# Mutating a minibinder against a barstar domain-containing protein

The target is a barstar (barnase inhibitor) domain-containing protein from Nocardiaceae.

Target sequence: MSDSSTVSVAQWLDPSSDVASVALQSDPAVADDLARELRGENFVVRVVRGENMRTTVQVFDEFAAAFQFPSYFGRNKDAFDDVMRDLDDVLGLGAGYVIVIRGAGSLLSEQQDQLEWFRETMDFYTEEWEPVVFRTVYQFGAEDLTAHGEDLVELDYPGTTPLH

Starting binder: SDWKKLVREIISLLQQSPNIDVEKVKEKLKEVLEKLKKMGDNKKARRILKWLLVFVMNSSEIDDASEEVIKFIERQLEKIDEQ

The predicted pose of the binder on its target:
Amino acid sequence: MSDSSTVSVAQWLDPSSDVASVALQSDPAVADDLARELRGENFVVRVVRGENMRTTVQVFDEFAAAFQFPSYFGRNKDAFDDVMRDLDDVLGLGAGYVIVIRGAGSLLSEQQDQLEWFRETMDFYTEEWEPVVFRTVYQFGAEDLTAHGEDLVELDYPGTTPLH
Amino acid sequence: SDWKKLVREIISLLQQSPNIDVEKVKEKLKEVLEKLKKMGDNKKARRILKWLLVFVMNSSEIDDASEEVIKFIERQLEKIDEQ
Repeated sequence: MSDSSTVSVAQWLDPSSDVASVALQSDPAVADDLARELRGENFVVRVVRGENMRTTVQVFDEFAAAFQFPSYFGRNKDAFDDVMRDLDDVLGLGAGYVIVIRGAGSLLSEQQDQLEWFRETMDFYTEEWEPVVFRTVYQFGAEDLTAHGEDLVELDYPGTTPLH
Repeated sequence: SDWKKLVREIISLLQQSPNIDVEKVKEKLKEVLEKLKKMGDNKKARRILKWLLVFVMNSSEIDDASEEVIKFIERQLEKIDEQ
């Protein structure tokens, strides 16, 4: 058993939570289950795939597709910040936003010096959207966590507990 | 930041269902809206009101206190849309 801290889904998504980003140590299908559950609870959930986001430009392209960015989106960090601050114009509001990064072990694997930027940027959006809930979950397979997720709080969710 | 603290207090009050102090919620929400109005940020005021409406509707069964808060929020949204 790891000594890493954990939170429940209810604690993580509480508007007063100080935990913006979490790790989901699981098969990718568990991330799909989580997304389905949260959509049923009126969250606006978008799934982006780490294997499609190995470079910064690929991050912009994957998010543009998942979040329906306008066709004039400039594919740079400043343009990204602009569209991510106005999600409710296109996506509506719901109970809040949840970003599911499926296969996070591949995230920025070809530009690993940009991982800190990505992590800090998602957390910055959590602050920018307050009091509207904005949360990010990074799904890792068992072998992937050491890449960049070892300092994340772990999400306690069915399918993440070892049976042995 | 002042208005963020007030919104957190409003959320805390709303979580006291079925014992919501409706008059205190209204008082604090008016203060939030005045602060945002002075900053010229009607877009954020509308966003907060819409989100609070969803929050109240999703939190519990609708009772008299929750219904009164909902109606108050809807009235505030109408005022912003009239400006």

All structures and binding outcomes here are computed predictions, not experimental measurements.

## Trial 1

The binder receives K4F, Q15R and K50Y. The predicted outcome for binding is a decline. In helix 1, F4 rests against target E130 and P131 but gives up the lysine's hydrogen bond to the E127 backbone. R15 forms a salt bridge with target D14, while binder R8 loses its own with E130. Y50, in helix 3, only grazes target L93. The lost polar contacts may outweigh the gains, and the starting design remains the current lead.

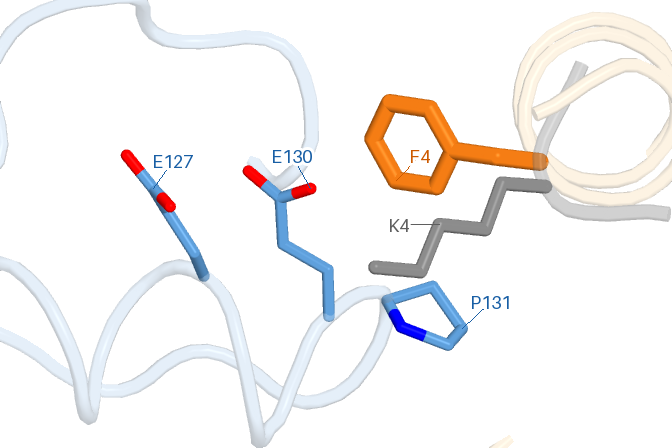
K4F beside target E127, E130 and P131, with the old side chain gray, the new one orange and target residues blue. Each close-up shows one of several predicted models, with close polar atoms joined by dashes; the text goes by what most predictions agree on, which may be fewer bonds.

## Trial 2

Against the current lead, V7Y with N58T likely loses heavily on binding. V7 sits against target P131, whereas N58 hardly reaches the target. The variant cannot be placed reliably, so crowding by the larger tyrosine is only a conjecture.

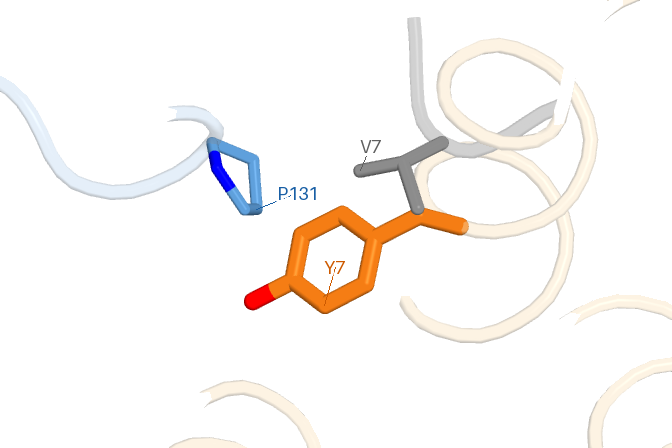
V7Y beside target P131.

## Trial 3

The K44R and R47Y variant loses badly on predicted affinity. From helix 3, R47 forms salt bridges with target D86 and D88, hydrogen-bonds to the R85 backbone and lies against L93, W129 and V132. Tyrosine keeps only the W129 and V132 contacts. Since binder position 44 remains peripheral, removing positive charge from this acidic patch is the likelier cause.

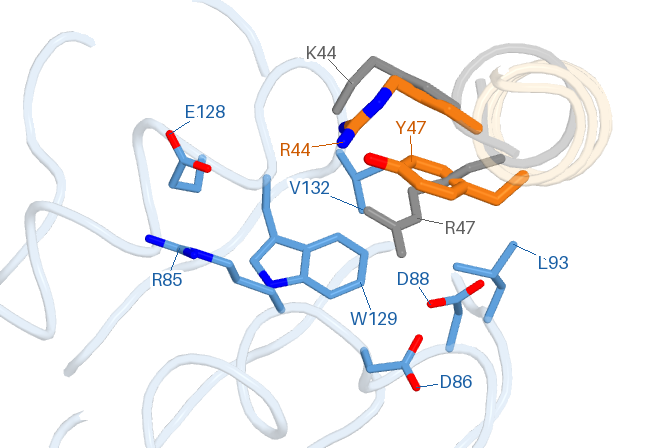
R47Y and K44R with target R85, D86, D88, L93, E128, W129 and V132.

## Trial 4

The binder is given R8M and R47D, and the predicted outcome is a steep decline in binding. No trustworthy arrangement of the complex emerges. Methionine cannot replace R8's salt bridge with target E130, and aspartate would plausibly be repelled by target D86 and D88.

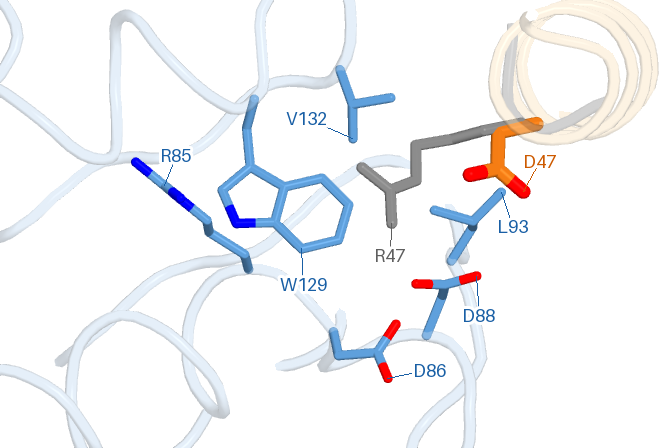
R47D near target R85, D86, D88, L93, W129 and V132.

## Trial 5

R8Y with R47E likely binds far less well than the current lead. The binder's placement is again uncertain. Glutamate is longer than aspartate but presumably brings the same charge conflict, and the simultaneous loss of R8 prevents blaming either mutation alone.

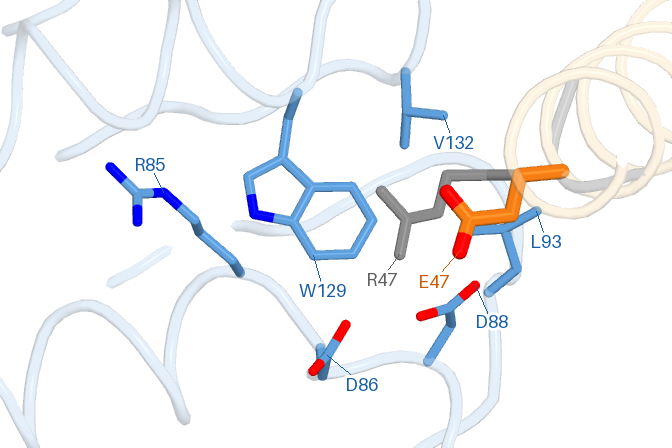
R47E, overlaid on the earlier design's pose, near target R85, D86, D88, L93, W129 and V132.

## Trial 6

The R8K, W51F and N58Y variant loses on predicted affinity. K8 preserves the salt bridge with target E130, and Y58 gains contacts with target E41 and N42. In helix 3, however, W51 touches target P15, L93, P131 and V132 and hydrogen-bonds to the A95 backbone. Phenylalanine, smaller and lacking a donor, retains only P131 and V132, which may explain the decline.

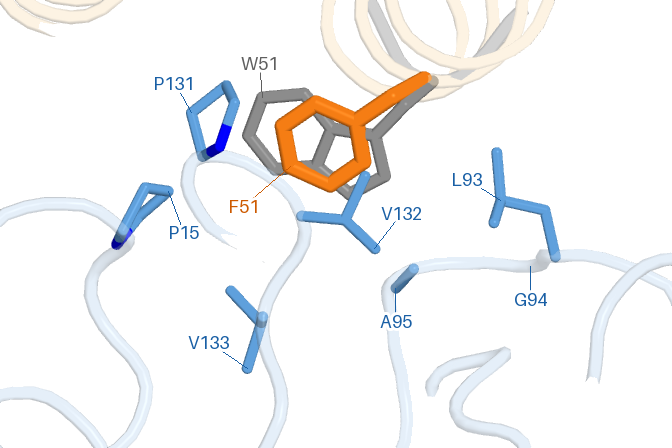
W51F among target P15, L93, G94, A95, P131, V132 and V133.

## Trial 7

The binder takes K4R and W51Y. The predicted outcome for binding is an improvement. Y51 hydrogen-bonds to the backbone of both target A95 and V133 while nestling against L93, A95 and V132. R4 trades the backbone bond to target E127 for contact with E130. Elsewhere, binder W3 reaches P131 and R8 reaches P15 and S16, while F55 leaves P15.

An aromatic ring tipped with a hydroxyl seems well suited to these target loops, although the tyrosine is not tested alone. Both mutations are carried forward in the current lead.

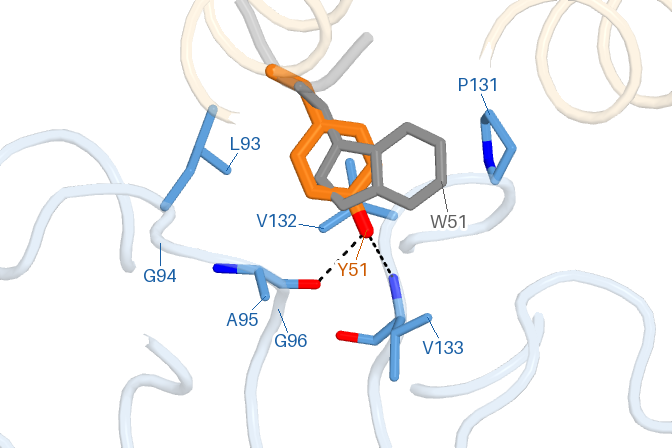
W51Y among target L93, G94, A95, G96, P131, V132 and V133.

## Trial 8

Against the current lead, R4M with I48E likely loses on binding. M4 keeps the contact with target E130 and adds P131, and E48 touches P131 as isoleucine does. The contacts do not explain the decline, though both mutations make the binder more negative opposite an acidic surface.

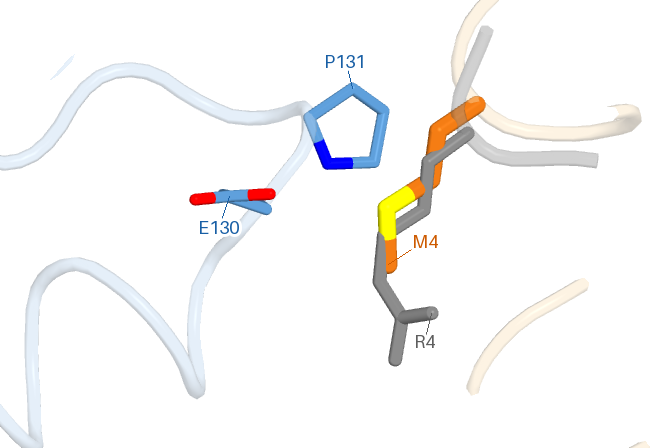
R4M beside target E130 and P131.

## Trial 9

The R47I, K50R and Y51N variant falls far behind on predicted affinity, and its position on the target is unresolved. K50 contributes little contact, so the probable causes are the loss of R47's salt bridges and the replacement of Y51's ring with a short amide.

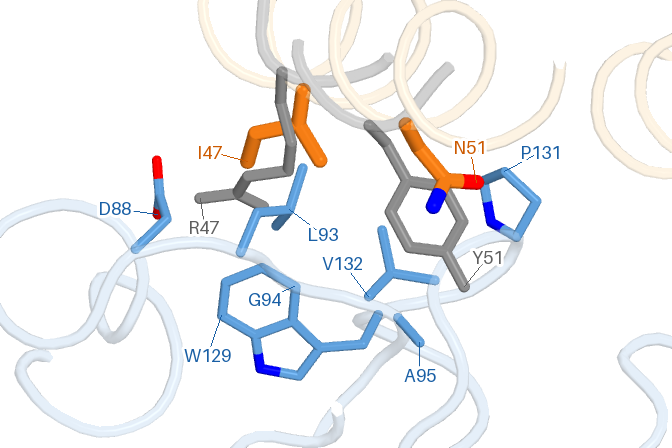
R47I and Y51N near target D88, L93, G94, A95, W129, P131 and V132.

## Trial 10

R8W and Y51F are introduced, and the predicted outcome is a large decline in binding. Without the hydroxyl, F51 cannot bond to target A95 or V133 and touches only P131 and V132. W8 lies against target P15 and P131 but forfeits the E130 salt bridge. Binder R4 takes over that bridge, while R47 loses its own with D86. The result is consistent with a valuable hydroxyl, but does not isolate it.

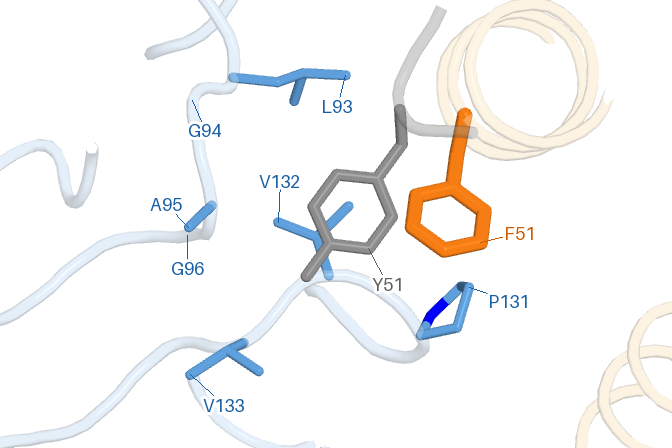
Y51F among target L93, G94, A95, G96, P131, V132 and V133.

## Trial 11

Against the current lead, the combination of R4K, L29A and F55L likely wins on binding. The restored lysine recovers its hydrogen bond to the target E127 backbone and still touches E130. Position 29, in helix 2, has no persistent target contact, and position 55 only brushes A95 before and after. Binder V54 gains contact with target L93, while R47 loses L93 and V132. The recovered bond may help, but credit cannot be apportioned. This variant becomes the current lead.

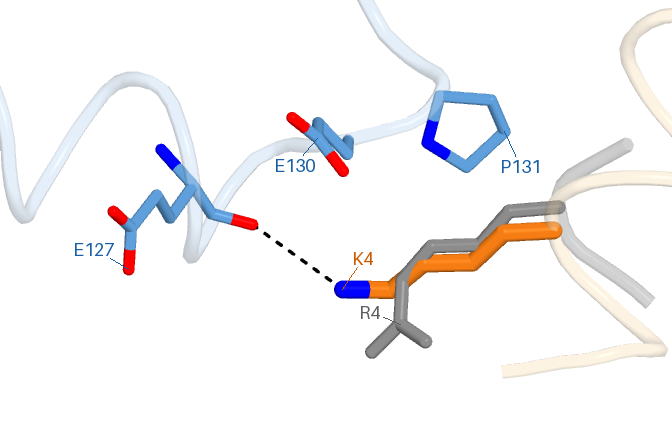
R4K beside target E127, E130 and P131.

## Trial 12

The S12E, Q15K and S17A variant roughly ties on predicted affinity. None of the replaced residues touches the target consistently. K15 now forms a salt bridge with target D14, but E12 puts a negative charge near the same aspartate, so their effects may cancel. A17, in a loop, stays out of the interface. The current lead is retained.

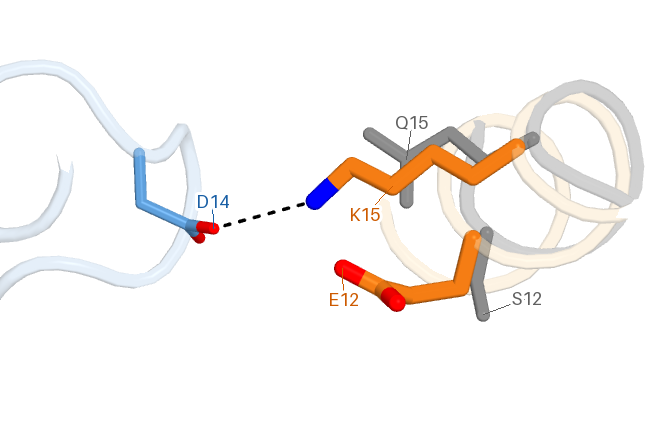
S12E and Q15K beside target D14.

## Trial 13

The binder receives Y51H and V54I, with a predicted decline in binding. H51 still contacts target A95 and V132, but bonds to the G94 backbone instead of A95 and V133, perhaps because its reach is shorter. I54 preserves valine's contacts with target L93 and G94, making the histidine the likelier cause.

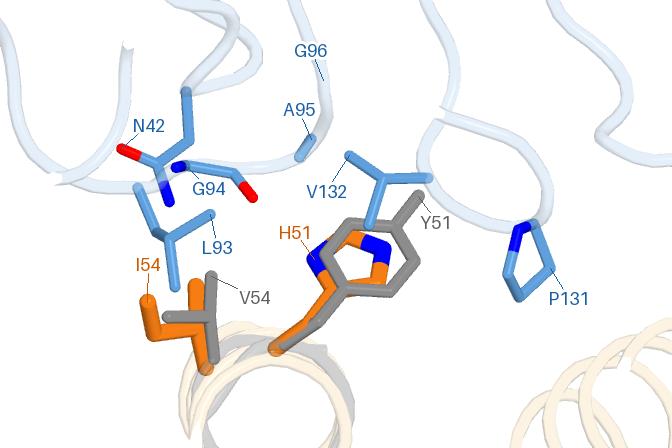
Y51H and V54I with target N42, L93, G94, A95, G96, P131 and V132.

## Trial 14

V7H with Y51D likely loses by a wide margin on binding, and no dependable bound structure results. Histidine puts a polar ring where valine meets target P131. Aspartate offers neither tyrosine's nonpolar surface nor its hydrogen-bond donor, so either mutation could be responsible.

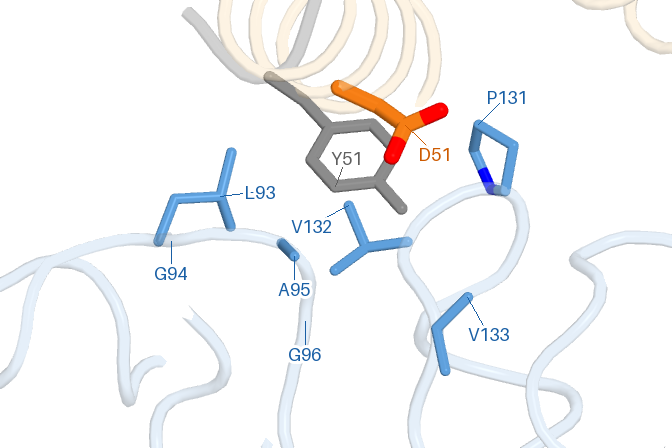
Y51D near target L93, G94, A95, G96, P131, V132 and V133.

## Trial 15

The K4A, K44H and Y51L variant loses heavily on predicted affinity. A4 gives up target E127 and E130, while H44 stays marginal. L51 touches only target V132 and cannot make tyrosine's hydrogen bonds, and binder I11 loses target P15. Both interface helices thus shed contacts, which plausibly accounts for the drop.

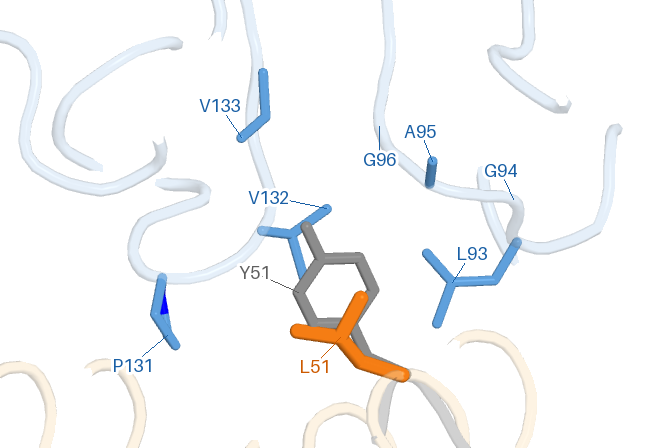
Y51L among target L93, G94, A95, G96, P131, V132 and V133.

## What the predictions favor

The best design comes from trial 11 and carries L29A, W51Y and F55L relative to the start. It is predicted to bind better than the starting design, and its interface is modelled with confidence.

Final binder: SDWKKLVREIISLLQQSPNIDVEKVKEKAKEVLEKLKKMGDNKKARRILKYLLVLVMNSSEIDDASEEVIKFIERQLEKIDEQ

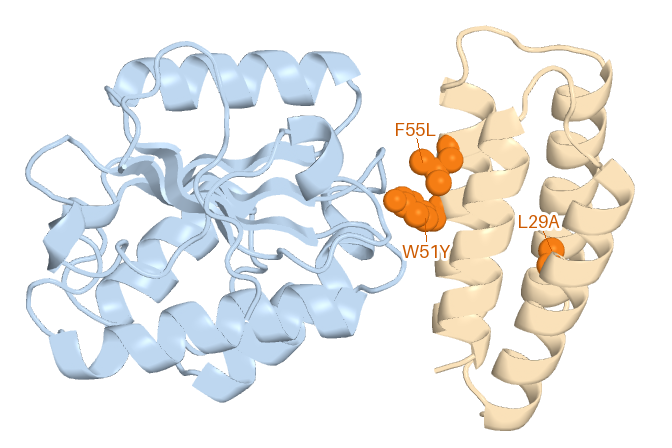
The final complex, with the target pale blue, the binder pale orange and side chains that differ from the start as orange spheres.

The predictions favor positive charge on helix 3, with binder R47 facing target D86 and D88, and K43 facing D86 and D89. At binder position 51 they favor tyrosine, whose ring meets target A95 and V132 while its hydroxyl can engage the nearby backbone. On helix 1, they favor a basic residue at position 4, near target E127 and E130, and arginine at position 8, beside P15 and S16. Nonpolar binder residues complete the interface: W3, V7 and I48 on target P131, I11 on P15, and V54 on L93 and G94. Binder N58 adds a hydrogen bond to target N42.

The changes to avoid are neutral or acidic residues at binder position 47, smaller or purely nonpolar replacements for Y51, and rings at position 7. Every trial combines mutations, so these preferences are inferred from recurring patterns.